Mutating a nanobody against an Anaerococcus oxidoreductase

The target was an NAD(P)H-dependent oxidoreductase from Anaerococcus, and the binder a 118-residue nanobody. All structures and binding changes here were computed predictions, not measurements.

Target sequence: MASPEDLVWADAIIISSPTRFGNISSQMKDFIDSLGGVWAEGKLVNKFVTAFSSSKNLNGGQEQTIRSIYTSAMHWGSIIVPTGYTDQSIYAQGGNPYGVSATQADEDDEIKNDVKEAIEHQTQRLLEIAGKYINN

Starting design: QVQLVESGGGLVQPGGSLRLSCVDSRSFFNPLISNWYRQAPGKERELVAALLILGLKQYADSVKGRFTISRDNAKNTVYLQMRDLKPEDTAVYYCNLEILSLREPDPWGQGTQVTVSS

Co-folded model of the target and the binder:
């Protein structure tokens, strides 16, 4: 029999996009728009979805970007797994309970805030919840 | 059995450069986070660089501007490009991958020695 980890991995989805003017990137939008066929076939139902985002500023729209990803997932019939205030690391990264919200430095891709532990927590939370669901 | 292999260490003069490589020999996992740690004699292991989601990068203050982490997904290889090396960078460097697994520990390499000396 496959392990719980094997089943969780197949059914758990991490969606991440940089913030562009408070929205997902054009590349992410194009990808999401391409899912119409699989959506129509019901293939996104009951997937577990969590999201991450980044911006160059602390209040740069990461929250809104994450929420827009969740809105798309809701239309698919997916199950949203946000962070909430479920670990100390969420406060350390700046208190965003929707998902990890990185703030980039001026240089390409270097971050300003400490998000590593929050990423680990959000991902572990996703896998644990999806694993419990699949094993029942 | 997962085995990470580091290479690229060696003896170098201050101001020199080295590029460390870390290969996942099984080429099996897409890690969530890729890390380089180092440990100097008599000191605790410390994080040097991490490659995070969205290609975001985190560095220890002592190496910012001198070290660059990157990944080549086609080769399942994580790199640490080290420039302007200083004697304080002398250490064993370890790579570590954080994989999506509830049941298996994250893999570590055996380490590669970097020695910066006149």
């Amino acid at each position: 029999m496959a392990s719980p980890e094997d089943l969780v991995w197949a059914d758990a989805i991490i969606i991440s996009s940089p913030t562009r003017f408070g929205n997902i990137s054009s590349q992410m939008k194009d990808f999401i728009d391409s899912l119409g066929g699989v959506w129509a076939e019901g293939k996104l139902v009951n997937k577990f979805v969590t999201a991450f985002s980044s911006s160059k500023n602390l209040n740069g729209g990461q929250e809104q970007t994450i929420r827009s990803i969740y809105t798309s997932a809701m239309h698919w019939g997916s199950i949203i797994v946000p962070t909430g205030y479920t670990d100390q690391s969420i406060y350390a990264q700046g208190g965003n309970p929707y998902g990890v919200s990185a703030t980039q430095a001026d240089e390409d891709d270097e971050i300003k805030n400490d998000v590593k532990e929050a990423i680990e927590h959000q991902t572990q939370r996703l896998l644990e919840i999806a694993g419990k669901y699949i094993n029942n | 059995q997962v085995q990470l292999v580091e290479s690229g260490g060696g003896l170098v003069q201050p101001g020199g450069s080295l590029r460390l490589s870390c290969v996942d020999s099984r080429s099996f996992f897409n890690p969530l986070i890729s890390n380089w740690y180092r440990q100097a004699p008599g000191k605790e292991r410390e994080l040097v660089a991490a490659l995070l989601i969205l290609g975001l990068k985190q560095y220890a203050d002592s190496v910012k501007g001198r070290f660059t982490i990157s990944r080549d997904n086609a080769k399942n290889t994580v790199y640490l490009q080290m420039r302007d090396l200083k004697p304080e960078d002398t250490a064993v460097y370890y790579c570590n991958l954080e994989i999506l697994s509830l049941r298996e520990p994250d893999p570590w390499g055996q380490g590669t020695q970097v020695t910066v000396s006149s």

The starting design laid CDR1 residues Leu32 and Ile33 and CDR3 residues Leu100 and Leu102 along a target helix bearing Lys116, Ile119, Thr123 and Leu127. In CDR2, Ile53 and Leu54 reached the target's strands around Ser16 and Phe52, while residues 56 to 59 followed the target loop around Ile111. Binder Glu98 and Lys64 formed salt bridges with target Lys116 and Glu110, respectively. Each variant was made from the working design, the best so far, and compared with it.

In L56M+R103D, binder Leu56 had rested against target Gln104 and Ile111, while binder Arg103 had no lasting contact. After these mutations, the predicted affinity was lower, and they were dropped. Met56 reached further, adding target Ser54 and Ala102, and binder Tyr37 gained a hydrogen bond to target Lys116. These added contacts did not explain the loss.

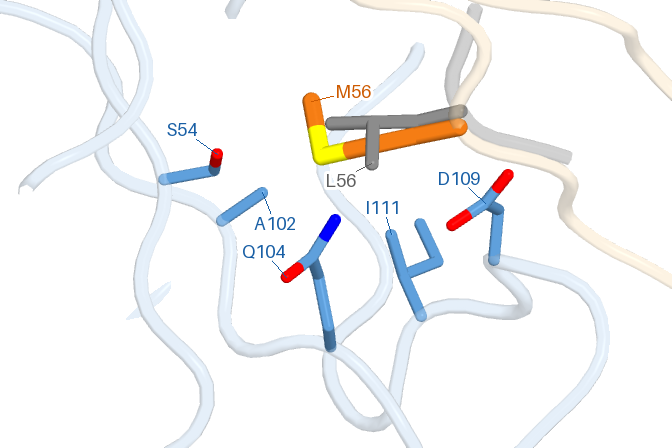
L56M near target Ser54, Ala102, Gln104 and Ile111, with the old side chain gray, the new one orange and target residues blue. Here and below, any dashes link polar atoms that lie close in one sampled model; the discussion ignores those that don't recur across predictions.

L32I changed a CDR1 leucine that lay against target Ile119 and Thr123. Set against the working design, this variant was a stronger predicted binder and replaced it. Ile32 kept target Thr123 and traded Ile119 for the strand residue Ile14. Binder Ile33 picked up target Ile119, and binder Leu54 added target Pro18 and Ser54. Branching closer to the backbone probably fitted the space between helix and strand better.

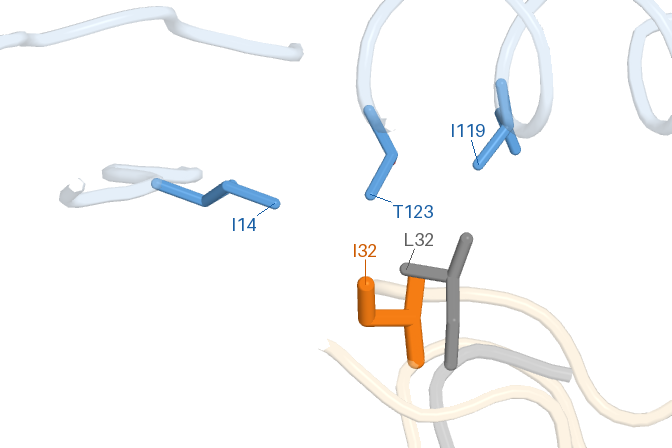
L32I with target Ile14, Ile119 and Thr123.

I33V+L54F shortened binder Ile33, which touched target Lys116 and Ile119, and enlarged binder Leu54, which touched target Ser16, Ser17, Pro18, Ser53 and Ser54. The predicted change in binding was a large decrease, and neither was kept. Phe54 added target Phe52, but Val33 only grazed its partners and binder Ile32 lost target Thr123. Looser helix packing, a crowded ring or both could have been responsible.

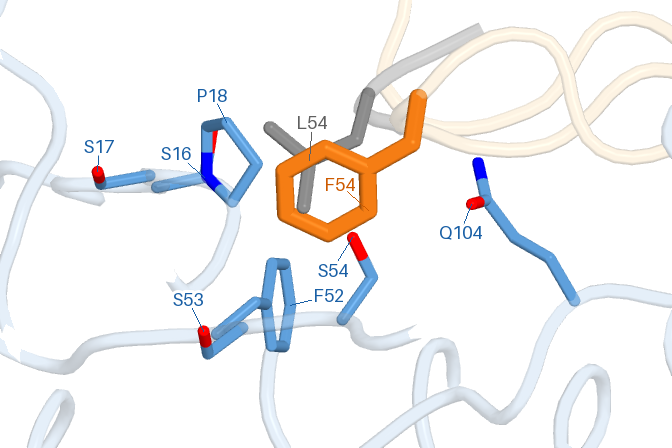
L54F with target Ser16, Pro18, Phe52 and Ser53.

In Y59Q+S101I, binder Tyr59 had leaned on target Glu110, and CDR3 Ser101 had brushed target Leu127. As a variant of the working design, this was a much weaker predicted binder and was set aside. Ile101 found target Glu5 and Trp9, while Gln59 hardly reached target Glu110 and binder Leu54 lost target Pro18. The new CDR3 contacts may have come at the expense of CDR2's fit.

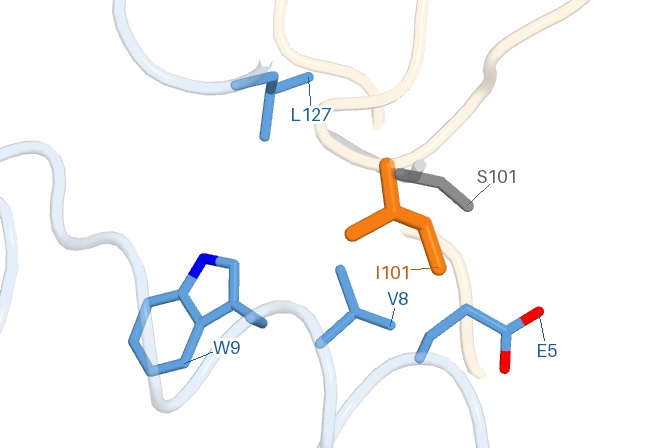
S101I with target Glu5, Val8, Trp9 and Leu127.

F29S+P31V altered two CDR1 residues with no consistent target contact. With these mutations, the complex was expected to form more readily, and both were carried forward. Neither new residue engaged the target. Binder Gln58, however, exchanged its hydrogen bond to target Asp114 for packing there and bonded to the backbone of target Val115 and Lys116, while binder Lys64 lost its salt bridge. A reshaped CDR1 may have shifted the binder's seating, though neither mutation could be credited alone.

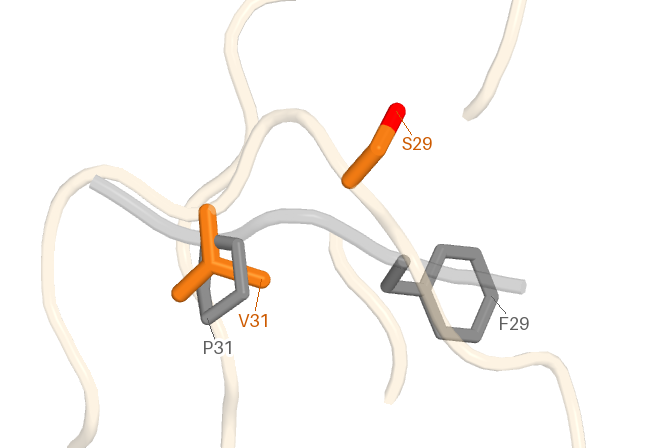
F29S+P31V with the old binder laid onto the new pose and no target residue near enough to draw.

L54Y replaced the CDR2 leucine that now touched target Ser16, Ser17 and Ser53. After this mutation, the modelled affinity was lower, so leucine stayed. Tyr54 added target Pro18 and Ser54 and hydrogen-bonded to the backbone of target Ser17 and Phe52. The contacts alone did not account for the decline, but together with the phenylalanine variant it suggested that a rigid ring suited this site poorly.

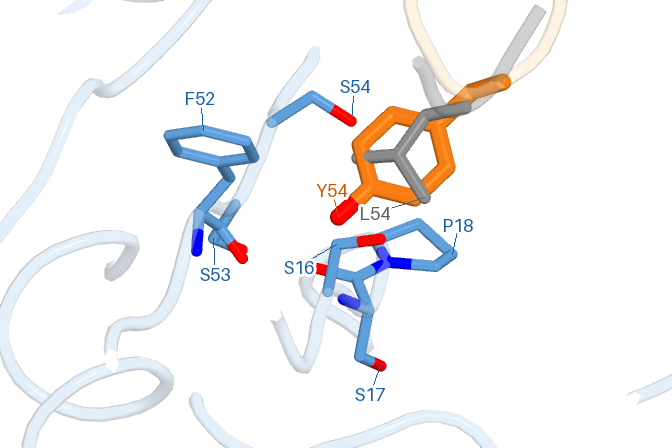
L54Y with target Ser17, Pro18, Phe52 and Ser54.

In N35K+L102I, binder Asn35 had skimmed target Lys116, and binder Leu102 had covered target Leu127 and Gly131. Against the working design, the variant was a far weaker predicted binder and was discarded. Lys35 formed a salt bridge with target Glu120 but sat near target Lys116, which lost contact with binder Ile33. Ile102 left target Leu127 for Ala130, Gly131 and Ile134. Repulsion between the lysines and the slide along the helix were both plausible costs.

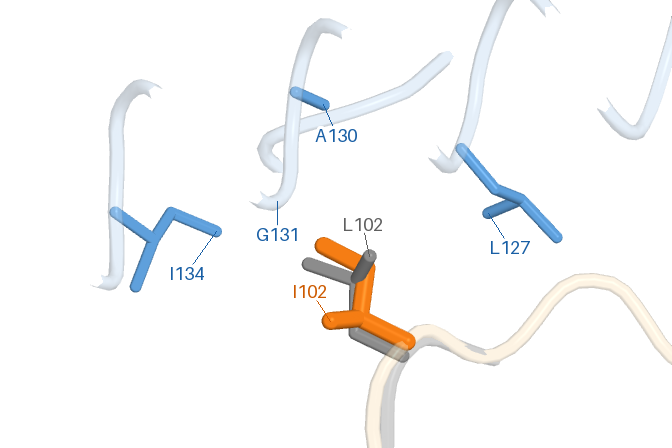
L102I with target Leu127, Ala130, Gly131 and Ile134.

A50K+L100G changed binder Ala50, next to target Lys116, and binder Leu100, now against target Ile14 and Leu127. The computed change in binding was a steep decrease, and the pair was dropped. The variant could not be placed reliably on the target, leaving no contacts to read. Lysine may have crowded and repelled target Lys116, and glycine would have removed a hydrophobic link between strand and helix.

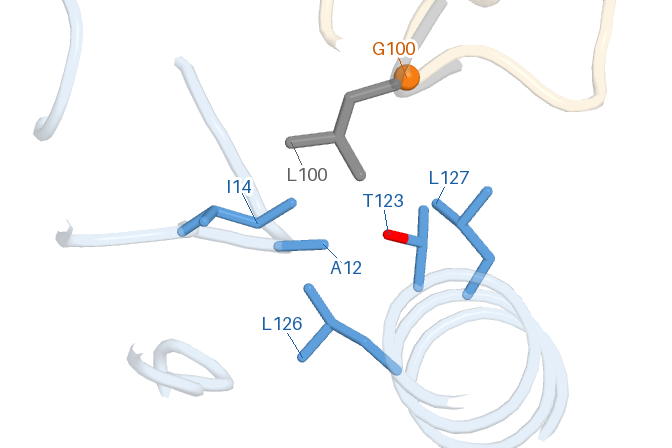
L100G laid onto the earlier design's pose, with target Ile14, Thr123, Leu126 and Leu127.

I53L+Y59N fell within CDR2, where Ile53 touched target Phe52 and Tyr59 touched target Glu110. This variant of the working design was predicted to bind more strongly and took its place. Leu53 spanned target Phe52 and Ile119, Asn59 hydrogen-bonded to target Glu110, and binder Leu54 and Leu56 also closed on target Phe52. A tighter hydrophobic cluster, a short amide suited to the carboxylate, or both probably helped.

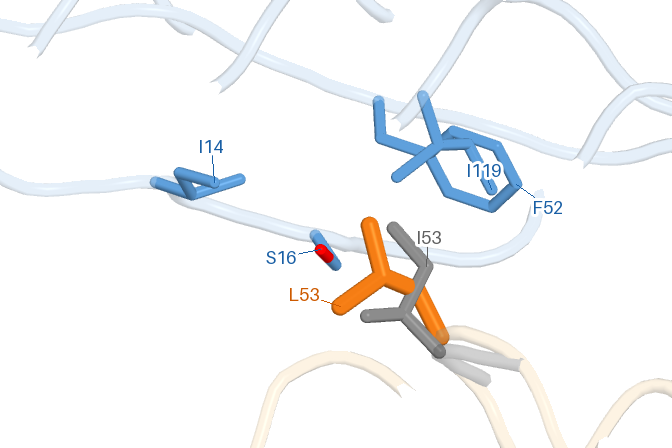
I53L with target Ile14, Ser16, Phe52 and Ile119.

In N35W+K57L, binder Asn35 had lain just within reach of target Lys116, and binder Lys57 had shared a backbone hydrogen bond with target Ile111. With these mutations, the complex was expected to form much less readily, and neither was retained. No dependable bound arrangement emerged. Leucine could in principle make the same backbone bond, so tryptophan's bulk was a suspect, though losing a positive charge near target Glu110 might also have mattered.

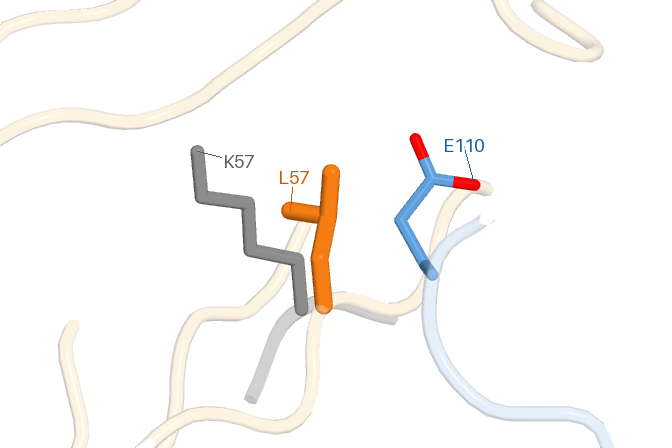
K57L laid onto the earlier design's pose, with target Glu110.

L52E+S101I changed binder Leu52, nestled against target Lys116 and Ile119, and binder Ser101, at the edge of target Leu127. Afterward, the predicted affinity was far lower, and the working design stood. The binder's position on the target was uncertain. Burying a carboxylate beside target Ile119 probably cost more than attraction to target Lys116 could repay, but S101I had appeared in another large loss and could have contributed.

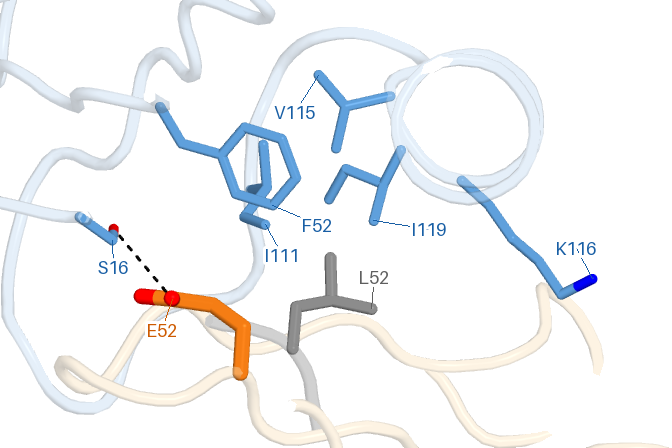
L52E with target Phe52, Ile111, Lys116 and Ile119.

I33S put a small polar residue where binder Ile33 met target Lys116 and Ile119. Compared with the working design, it was a weaker predicted binder and was not kept. Ser33 retained target Lys116 but lost Ile119, and binder Leu100 lost target Ile14. Gains elsewhere, including a hydrogen bond from binder Glu98 to target Thr123, apparently did not compensate. As the valine variant had suggested, this position seemed to need isoleucine's nonpolar reach.

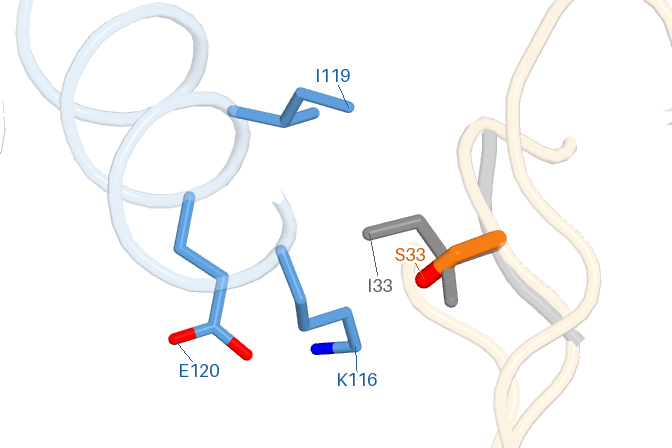
I33S with target Lys116, Ile119 and Glu120.

In L54S+L56F, both binder leucines had touched target Phe52, with Leu54 also on target Ser16 to Pro18 and Ser53, and Leu56 on target Gln104 and Ile111. The predicted binding change was a sharp decrease, so both leucines stayed. Ser54 made only glancing contact with target Ser16 and Phe52. Phe56 added target Ser54 and Asp109 but left Phe52, and binder Leu53 lost target Ile119. The hydrophobic cluster had probably loosened.

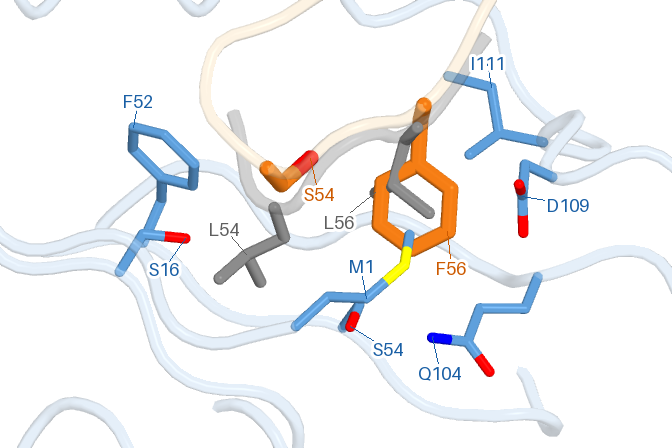
L54S+L56F with target Ser16, Phe52, Gln104 and Ile111.

N35D+L100V changed binder Asn35, at the fringe of target Lys116, and binder Leu100, on target Ile14 and Leu127. As a variant of the working design, it was a weaker predicted binder and was dropped. Asp35 formed a salt bridge with target Lys116 but lay near target Glu120, while Val100 kept both partners. Repulsion may have offset the bridge, mirroring Lys35, or the shorter valine may have packed less snugly.

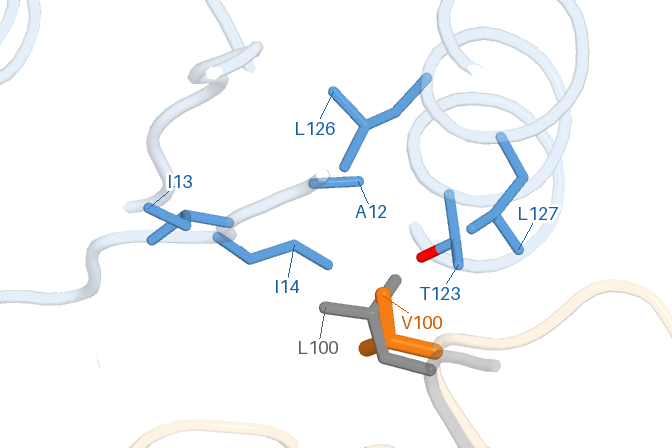
L100V with target Ile14, Thr123, Leu126 and Leu127.

Q58M replaced the CDR2 glutamine that touched target Ile111 and Asp114 and hydrogen-bonded to the backbone of target Val115 and Lys116. With this mutation, the complex was expected to form about as readily, and glutamine was retained. Met58 lay against target Ile111 and Lys116, binder Leu52 gained target Ile111, and binder Tyr37 lost its hydrogen bond to target Lys116. Nonpolar packing apparently balanced the lost bonds.

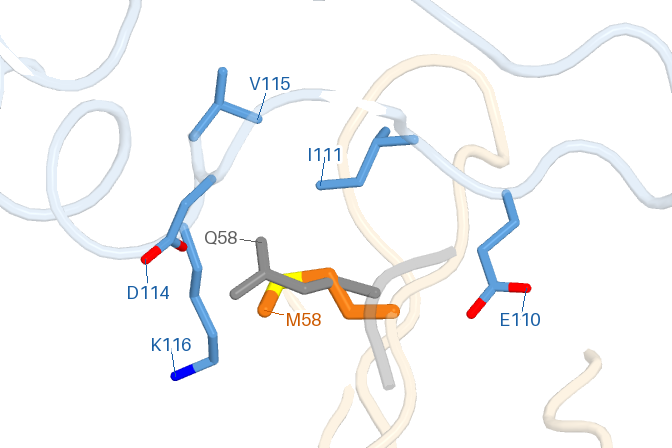
Q58M with target Ile111, Asp114, Val115 and Lys116.

The best design overall carried F29S+P31V+L32I+I53L+Y59N. It was predicted to bind far better than the starting design, with a confidently modelled interface.

Final design: QVQLVESGGGLVQPGGSLRLSCVDSRSFSNVIISNWYRQAPGKERELVAALLLLGLKQNADSVKGRFTISRDNAKNTVYLQMRDLKPEDTAVYYCNLEILSLREPDPWGQGTQVTVSS

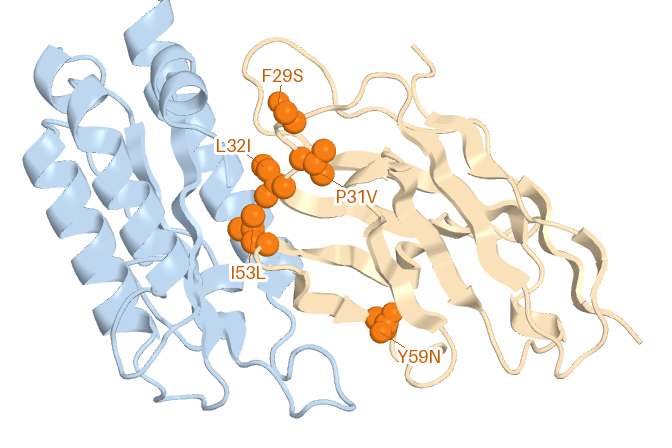
The whole final complex, with the target pale blue, the binder pale orange and the side chains of F29S+P31V+L32I+I53L+Y59N as orange spheres.

The predictions favored medium-sized aliphatic side chains across the target's helix and neighboring strands. Binder Ile32, Ile33, Leu52, Leu100 and Leu102 covered target Ile14, Ile119, Thr123 and Leu127, while binder leucines 53, 54 and 56 gathered around target Phe52. Target Lys116 was a hub, enclosed by binder Ile33, Leu47, Ala50 and Leu52, hydrogen-bonded by binder Tyr37 and paired with binder Glu98. Along the target loop, the favored design held Ile111 through the backbone of binder Lys57 and Glu110 through the short amide of binder Asn59. Binder position 58 accepted glutamine or methionine, and the Ser29 and Val31 pair helped without touching the target.

The predictions argued against tyrosine at binder position 54 and serine at 33. Less directly, since the mutations came in pairs, they discouraged phenylalanine or serine at 54, longer or larger residues at 56, shortening 33 or 100, isoleucine at 101, and added charge or bulk at 35, 50 and 52. Preserving the close hydrophobic fit generally served predicted binding better than adding contacts or salt bridges.